A tyrosine on one helix of Ribonuclease HII, from Chlamydia trachomatis serovar L2b, marks the site addressed here. Beside it lies a largely hydrophobic patch, bordered by charged side chains. The binder is a 125-residue nanobody, numbered sequentially along its chain and not by an antibody scheme.

Target sequence: MKSTVEQAMLFEEKSIFENQAIEQGYSQVAGVDEAGRGPLAGPVVAGACILPRGKVFLGIDDSKKLTPKQRRYLYELLLEDPEVDCGVGVISVERIDEINILEATKEAMVQAIASLRSTPDFLLVDGLFLPHKIPSLKIIKGDARSVSIAAASIIAKEYRDELMRKLHVEYPEYGFDKHKGYGTAAHLQALKHFGPCVYHRKSFSPVKESIQEGVCQ

Starting nanobody: AVQLQASGGGFVQPGGSLRLSCAASGFNLFFYDMGWFRQAPGKEREFVSAIDGLEDITYYADSVKGRFTISRDNSKNTVYLQMNSLRAEDTATYYCAAKLGFSSDLRRPESYNYWGQGTQVTVSS

This is the structural model for those sequences.
Amino acid sequence: MKSTVEQAMLFEEKSIFENQAIEQGYSQVAGVDEAGRGPLAGPVVAGACILPRGKVFLGIDDSKKLTPKQRRYLYELLLEDPEVDCGVGVISVERIDEINILEATKEAMVQAIASLRSTPDFLLVDGLFLPHKIPSLKIIKGDARSVSIAAASIIAKEYRDELMRKLHVEYPEYGFDKHKGYGTAAHLQALKHFGPCVYHRKSFSPVKESIQEGVCQ
Amino acid sequence: AVQLQASGGGFVQPGGSLRLSCAASGFNLFFYDMGWFRQAPGKEREFVSAIDGLEDITYYADSVKGRFTISRDNSKNTVYLQMNSLRAEDTATYYCAAKLGFSSDLRRPESYNYWGQGTQVTVSS
């Protein structure tokens, strides 16, 4: 079985945007992605990653295609490699409700870039235009098409999942450890039964409607 | 490699104050839980304080509660321990430590993967 060779080939195939930026004279290319834009509860988190040139990271892929175990392994690998630079940005529920989810996502991305140890000179951003001083390229489905964005997606997803597990300890009745705040049937049933908690996004549809109509028991 | 550099120790009179620093390099402090431990001659390394990497929740040993404050400065990639109202029994070598991930075991030295060199704190009696 040649899974190692196949993973290396996939990594190289998904390095096209990074290679193009390098060919144009950039040297510090950061991938940027978010996690938690759609959930009814918890913060939105952005990850940023600068990968070293000439180093292959086997198994890097879209965080949605990875098992929880694979994603955790890659998260730790990226963070503990001194040649990899990772950053994270976290925007609270209160801020999401104040400025909306799109603007909160952009703020999270700006925070993630600012938290990098090196200043990137080019940005590869998943799925949205990020107004920023550093030149950038929006890449639709960028977590599937760019290894730097894929790495950023792993950072954002794992960091946010850990946050949601902590929220579950504080509020176990909603099931945050499993659905991570997404509007699953189980989450909506819990919202209907218990009403929203402090970590619910009160501007989001099912939550907002619950508050306006009151909680039925 | 992940490196931690503890500094700020020294000699101080009882009732005095010191601020210890732990500068991190080779990793981003945002992703790590950080702890301070101390060891007096002939004793086991003991927990002093910790700060969780996710929500900055702070933990203190009972013996230092109300006197010591842990904090972090992300722009300098540094964790601090402000030590006030120092006592002779606070005399020890102080170590900072880091671990990746999030755990309720922030009080146990065995949970930490990375350790700084110690910095000596001596409270004259």

However plausible they look, all structures and binding effects here are computed, not measured.

That tyrosine is target Tyr159. In the nanobody's CDR1, Phe31 nestles between it and target Leu79, Cys86, Gly87, Val88 and Ile155, while Asn28 hydrogen-bonds to the backbone of target Cys86 and Ser115. CDR2 lies against the target's helical stretch from Tyr159 to Lys166, and CDR3 reaches target Glu76, Leu79, Glu80 and Glu162. Each mutant is built on, and compared with, the best design so far, called the parent sequence. All replacements are in the binder.

## Mutant 1: positions 52 and 103

Q: Is p.Asp52Glu/p.Ser103Glu predicted to strengthen or weaken binding?

A: It is predicted to weaken it. In the parent sequence, Asp52 of CDR2 forms a salt bridge with target Lys166, while Ser103 of CDR3 has no stable partner. The mutant cannot be placed reliably on the target. A longer acid may spoil the bridge's geometry, but either replacement could be responsible, and neither is kept.

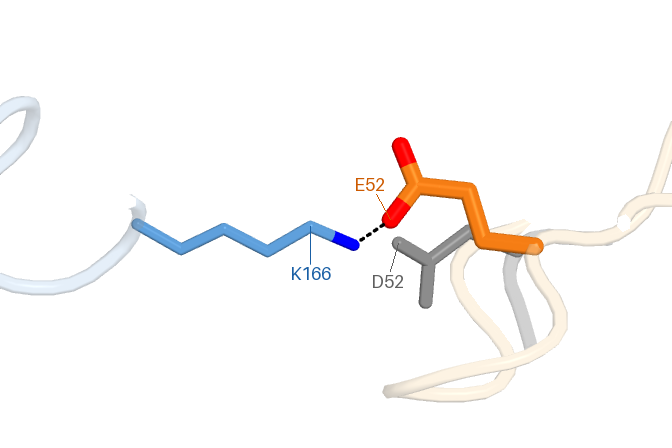
Binder p.Asp52Glu beside target Lys166, with the old side chain gray, the new one orange and the target residue blue. The close-ups each come from a single predicted structure, whose polar contacts are dashed; the text follows the consensus of the predictions, so the two can differ.

## Mutant 2: position 32

Q: If p.Tyr32Asn were made, would the nanobody lose grip?

A: Yes, its predicted grip loosens greatly, so Tyr32 stays. This CDR1 residue only grazes target Leu79 and Glu80, and the mutant has no trustworthy bound model. Such light contact does not explain the loss; the ring may support the loop's shape in a way a small polar amide cannot.

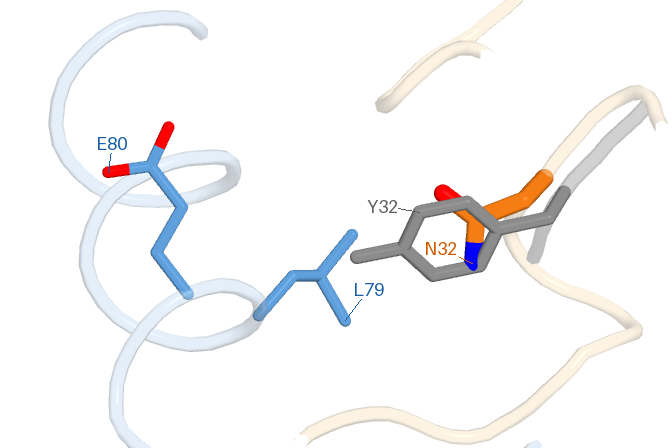
Binder p.Tyr32Asn with target Leu79 and Glu80.

## Mutant 3: positions 26, 31 and 101

Q: True or false: p.Gly26Thr/p.Phe31Leu/p.Gly101Met strengthens binding.

A: False; predicted binding gets far weaker, and the parent sequence stands. Binder Gly26 brushes target Pro82 and Arg117, and binder Gly101 brushes target Arg72, whereas Phe31 is well embedded in the hydrophobic patch. The mutant's placement is uncertain. Leucine may fill the patch less fully than a ring, though replacing the glycines could also strain their loops.

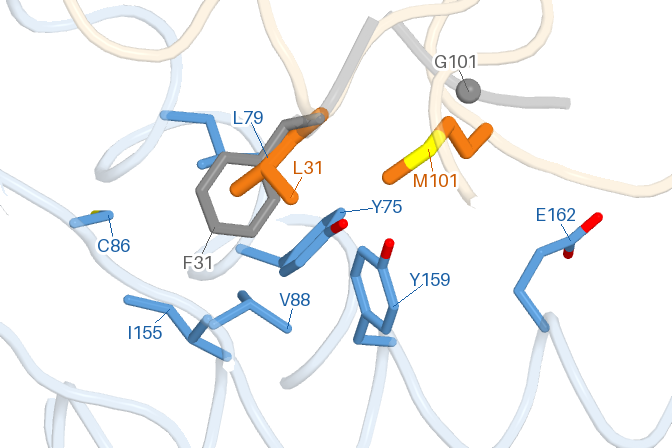
Binder p.Phe31Leu/p.Gly101Met among target residues including Leu79, Val88, Ile155 and Tyr159.

## Mutant 4: position 100

Q: Does p.Leu100Ile help or hurt?

A: It helps slightly in the prediction and joins the parent sequence. At this CDR3 position, both side chains rest against target Glu76, Leu79 and Glu80, so the contacts do not explain the gain. Isoleucine branches closer to the backbone and might steady the loop.

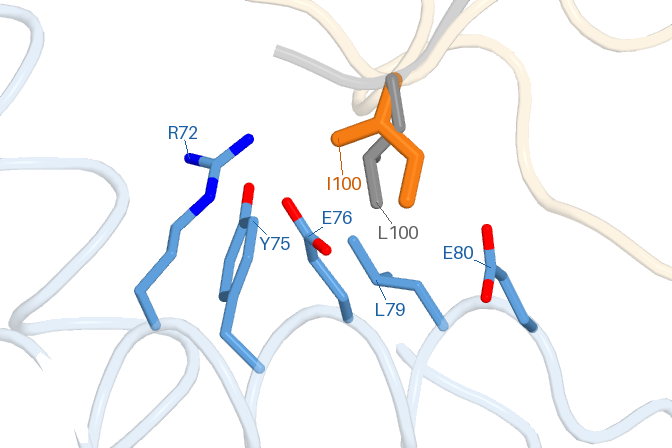
Binder p.Leu100Ile with target Arg72, Tyr75, Glu76, Leu79 and Glu80.

## Mutant 5: positions 30, 32 and 109

Q: Before p.Phe30Ile/p.Tyr32Phe/p.Pro109Arg goes on an order sheet, does it hurt binding?

A: No, it is predicted to help, and all three replacements carry forward. Binder Ile30 keeps the old contact with target Val88 but not Ser115. Binder Phe32, a ring without the hydroxyl, now settles against target Leu79, and binder Tyr114 gains contact with target Glu80. Position 109 has no lasting target partner before or after. Better hydrophobic fit in CDR1 is plausible, but no single replacement can take the credit.

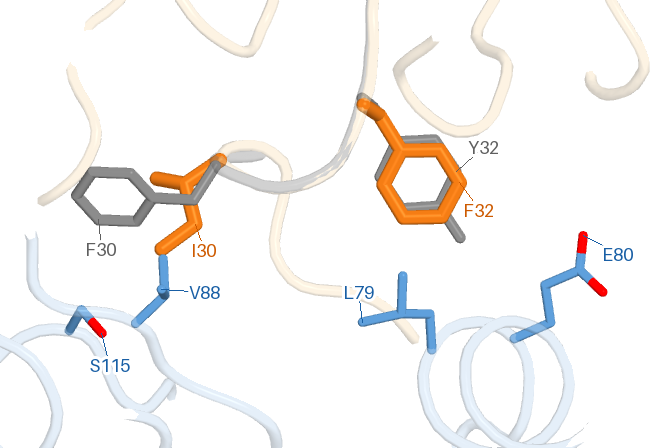
Binder p.Phe30Ile/p.Tyr32Phe with target Leu79, Glu80, Val88 and Ser115.

## Mutant 6: position 55

Q: Does p.Glu55Leu compromise binding relative to the parent sequence?

A: No, it is a predicted improvement and is kept. Glu55 in CDR2 has no stable contact, whereas leucine lies against target Leu163 and Lys166. Lysine's charge sits at the end of a hydrocarbon stem, so these residues probably offer a nonpolar surface that suits leucine. Target Glu162 also picks up packing from binder Leu54 and hydrogen bonds from the backbone and side chain of binder Ser103.

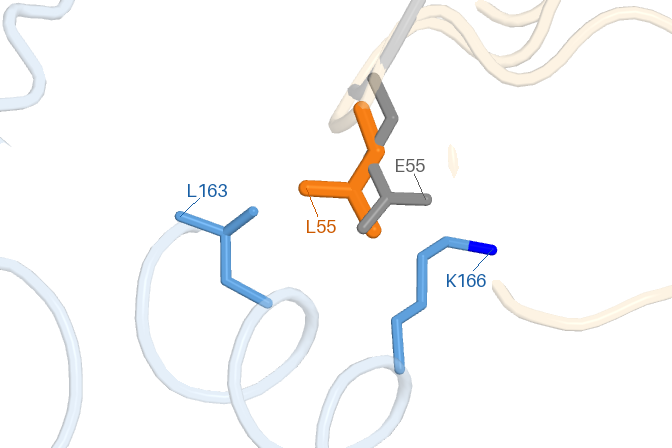
Binder p.Glu55Leu with target Leu163 and Lys166.

## Mutant 7: positions 53, 55 and 103

Q: Is p.Gly53Ala/p.Leu55Gly/p.Ser103Glu predicted to strengthen or weaken binding?

A: It is predicted to weaken it slightly and is set aside. Binder Gly55 gives up the leucine's packing, Ala53 loses a faint touch on target Tyr159, and Leu54 comes away from target Tyr159, Glu162 and Lys166. Binder Glu103 trades serine's hydrogen bonds for a salt bridge with target Arg72, close to the like charges of target Glu76 and Glu162. That bridge, with new contacts from binder Asn28 to target Arg117 and binder Phe102 to target Leu163, may partly offset the losses.

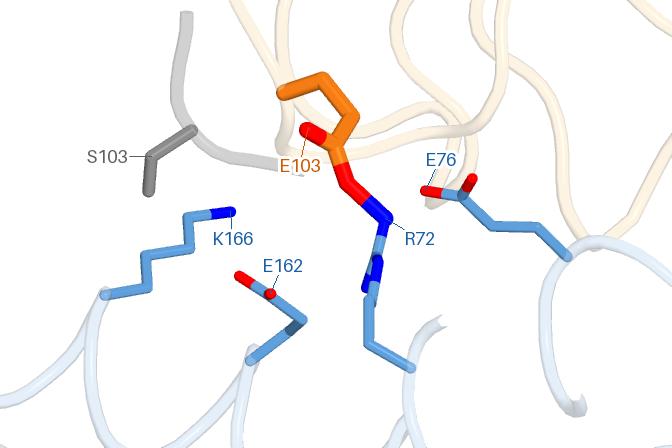
Binder p.Ser103Glu with target Arg72, Glu76, Glu162 and Lys166.

## Mutant 8: position 103

Q: If p.Ser103Asp were made, would the nanobody lose grip?

A: No, its predicted grip stays about the same, and the parent sequence is unchanged. Aspartate exchanges the hydrogen bonds to target Glu162 for a salt bridge with target Arg72. Binder Asn28 also meets target Arg117, and the backbone of binder Gly53 bonds to target Tyr159. Gains and losses seem to cancel.

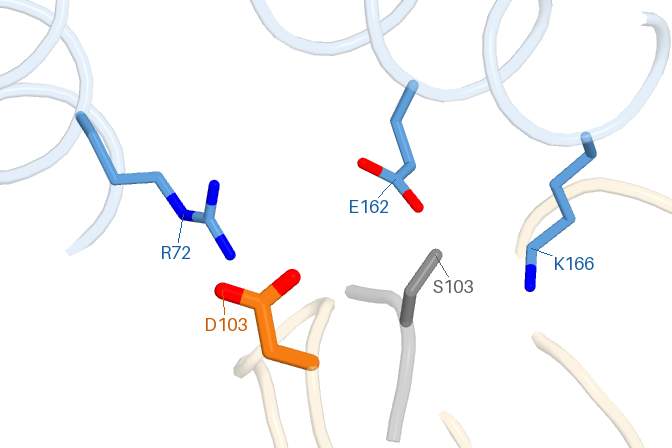
Binder p.Ser103Asp with target Arg72, Glu162 and Lys166.

## Mutant 9: positions 102 and 103

Q: True or false: p.Phe102Gly/p.Ser103Asp strengthens binding.

A: True, predicted binding improves slightly, and both replacements are kept. Binder Phe102 leans on target Arg72, Tyr75 and Glu162, while glycine merely skims Glu162 and Lys166. However, binder Asp103 retains a backbone hydrogen bond to target Glu162, and binder Gly101 gains one to target Arg72. Since p.Ser103Asp alone is neutral, glycine appears to tip the balance in this pairing, perhaps by letting the CDR3 backbone settle closer.

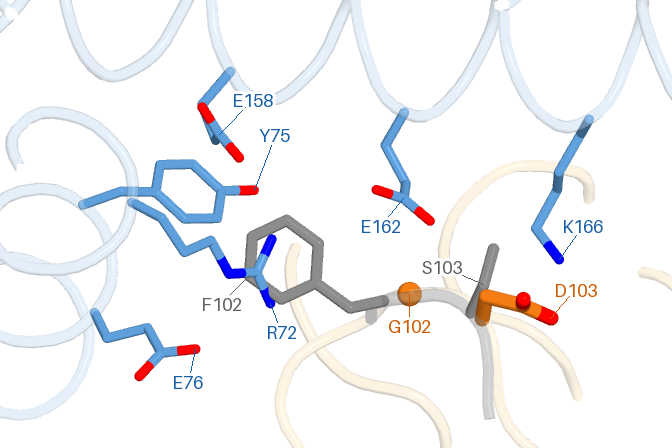
Binder p.Phe102Gly/p.Ser103Asp among target residues including Arg72, Tyr75, Glu162 and Lys166.

## Mutant 10: positions 28, 31 and 100

Q: Does p.Asn28Gln/p.Phe31Ser/p.Ile100Tyr help or hurt?

A: It hurts predicted binding badly and is dropped. No dependable bound model emerges, so the causes are conjecture. Glutamine may overshoot Asn28's hydrogen bonds to the target backbone, serine is small and polar for Phe31's hydrophobic patch, and tyrosine may crowd the target helix where Ile100 sits.

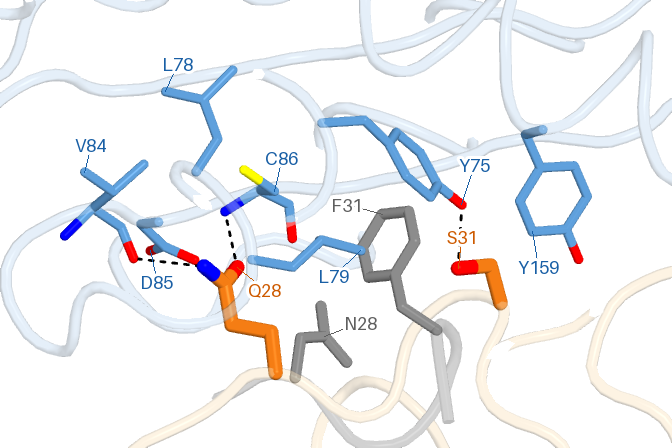
Binder p.Asn28Gln/p.Phe31Ser among target residues including Leu79, Cys86 and Tyr159.

## Mutant 11: position 27

Q: Before p.Phe27Glu goes on an order sheet, does it hurt binding?

A: Yes, predicted binding suffers, so Phe27 stays. This CDR1 ring only brushes target Leu79 and Arg117; glutamate adds equally faint contact with target Glu80, Asp81 and Pro82. Binder Asn28 loses its bond to target Cys86, and binder Tyr114 its packing against target Glu80. New backbone hydrogen bonds, from binder Ala1 to target Glu80 and binder Ile30 to target Tyr159, apparently fail to compensate. The ring may brace CDR1, and an acid probably suits these acidic neighbours poorly.

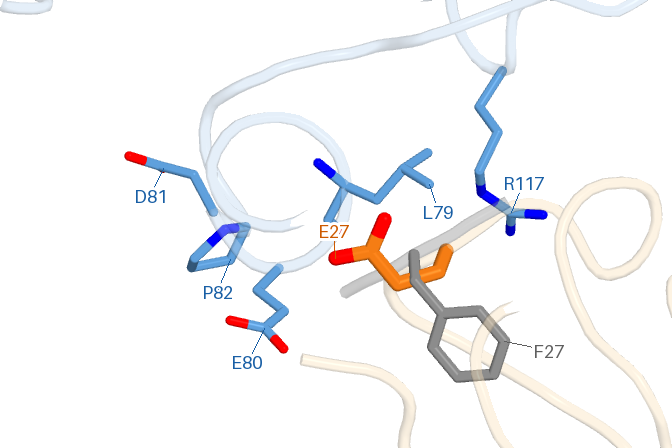
Binder p.Phe27Glu with target Leu79, Glu80, Asp81, Pro82 and Arg117.

## Mutant 12: position 53

Q: Does p.Gly53Ala compromise binding relative to the parent sequence?

A: No, it is a slight predicted improvement and is adopted. The backbone hydrogen bond to target Tyr159 persists, and no new contact explains the gain. Alanine may stiffen CDR2 a little, a benefit that the accompanying replacements in mutant 7 could have hidden.

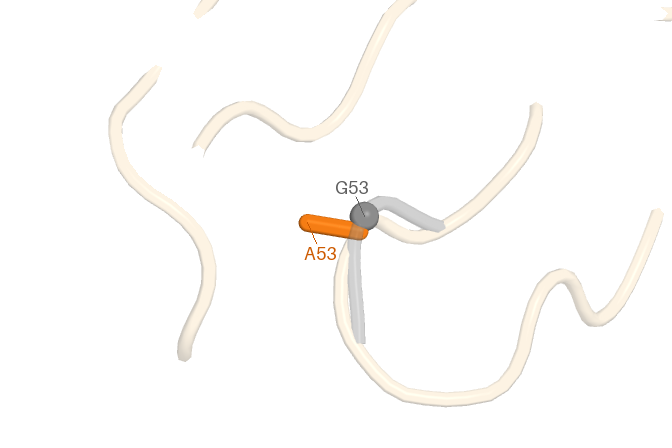
Binder p.Gly53Ala, with no target residue near enough to be drawn.

## Mutant 13: positions 31 and 100

Q: Is p.Phe31Val/p.Ile100His predicted to strengthen or weaken binding?

A: It is predicted to weaken it greatly and is discarded. The mutant has no credible placement on the target. Valine is hydrophobic but probably too short to span Phe31's patch, while histidine brings a polar ring to where Ile100 meets target Leu79. Their effects cannot be separated.

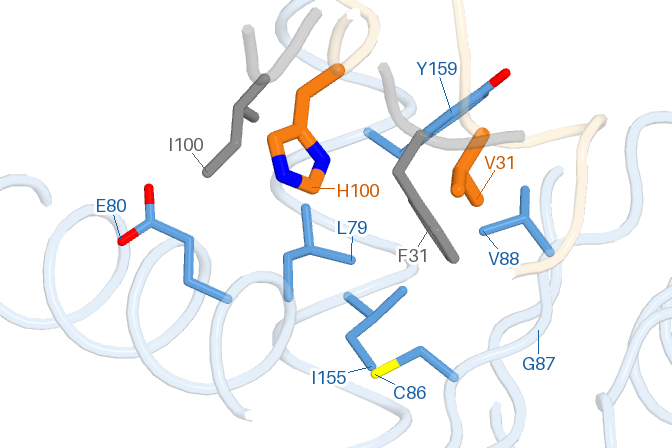
Binder p.Phe31Val/p.Ile100His among target residues including Leu79, Glu80, Val88 and Tyr159.

## Mutant 14: positions 32, 102 and 109

Q: If p.Phe32Ala/p.Gly102Tyr/p.Arg109Ala were made, would the nanobody lose grip?

A: Yes, its predicted grip loosens sharply, and the parent sequence stands. Binder Tyr102 gains packing against target Arg72, Tyr75 and Glu162 and bonds to the backbone of target Glu158. Yet binder Ala32 loses the ring's light contacts, Gly101 its bond to target Arg72, Ile100 its contact with target Glu76, and Asn28 its contact with target Arg117. Position 109 remains unengaged. Removing one ring and adding another may displace both loops.

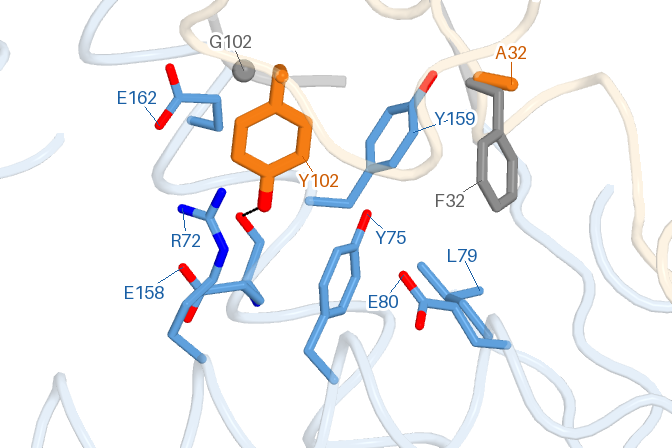
Binder p.Phe32Ala/p.Gly102Tyr among target residues including Arg72, Tyr75, Leu79, Glu158 and Glu162.

## Mutant 15: positions 32 and 100

Q: True or false: p.Phe32Ala/p.Ile100Pro strengthens binding.

A: False; predicted binding gets weaker, and neither replacement is kept. Binder Ala32 has no steady contact, and Pro100 holds target Glu80 but releases Glu76 and Leu79. Binder Lys99 approaches the like charge of target Arg72, and binder Asn28 leaves target Arg117. Binder Val2 and Phe31 gain contacts with target Glu80 and Tyr75, respectively, but the lost packing and proline's backbone constraint may outweigh them.

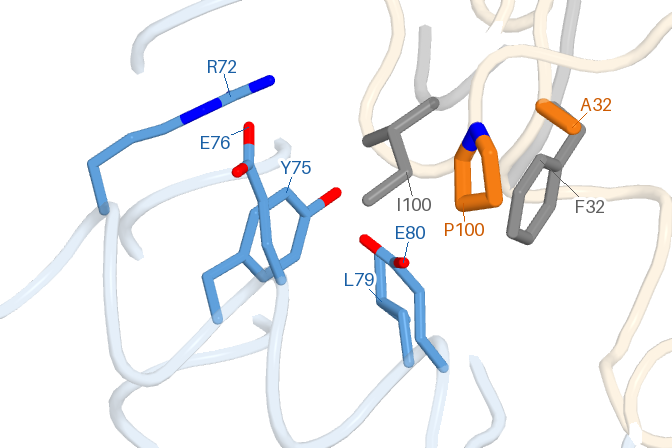
Binder p.Phe32Ala/p.Ile100Pro with target Arg72, Tyr75, Glu76, Leu79 and Glu80.

## What the target wants

The best design is mutant 12, predicted to bind far better than the starting nanobody. It carries p.Phe30Ile/p.Tyr32Phe/p.Gly53Ala/p.Glu55Leu/p.Leu100Ile/p.Phe102Gly/p.Ser103Asp/p.Pro109Arg.

Final sequence: AVQLQASGGGFVQPGGSLRLSCAASGFNLIFFDMGWFRQAPGKEREFVSAIDALLDITYYADSVKGRFTISRDNSKNTVYLQMNSLRAEDTATYYCAAKIGGDSDLRRRESYNYWGQGTQVTVSS

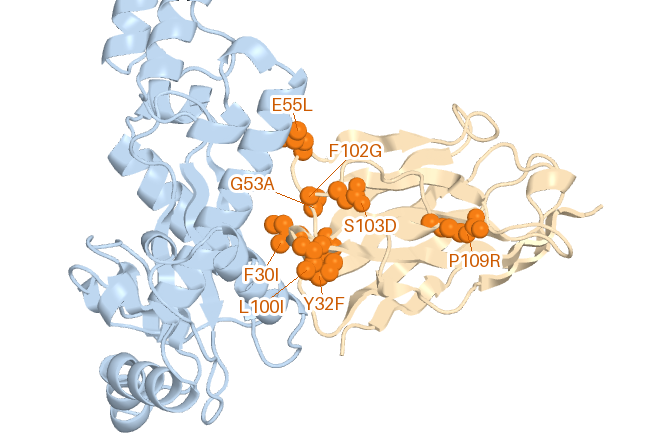
The whole final complex, with the target pale blue, the binder pale orange and side chains that differ from the start as orange spheres.

In CDR1, the predictions favor Phe31 in the hydrophobic patch beside target Tyr159, with Asn28 bonding to the target backbone. Every mutant lacking Phe31 fares far worse, although none changes it alone. Rings at binder positions 27 and 32 are also favored, despite their modest contacts.

In CDR2, they favor a small Ala53 and nonpolar Leu55, alongside Leu54 and the salt bridge from Asp52 to target Lys166. In CDR3, they favor a branched hydrophobe at 100 against target Leu79 and, slightly, glycine at 102 paired with Asp103. Binder Gly101 and Tyr114 add hydrogen bonds to target Arg72 and Glu80, respectively.

The predictions argue against small or polar substitutes for the rings at binder positions 27, 31 and 32 and, from combined replacements only, against tyrosine, histidine or proline at 100. A new salt bridge or extra bulk at the charged rim brings no predicted gain here when existing contacts are lost along with it.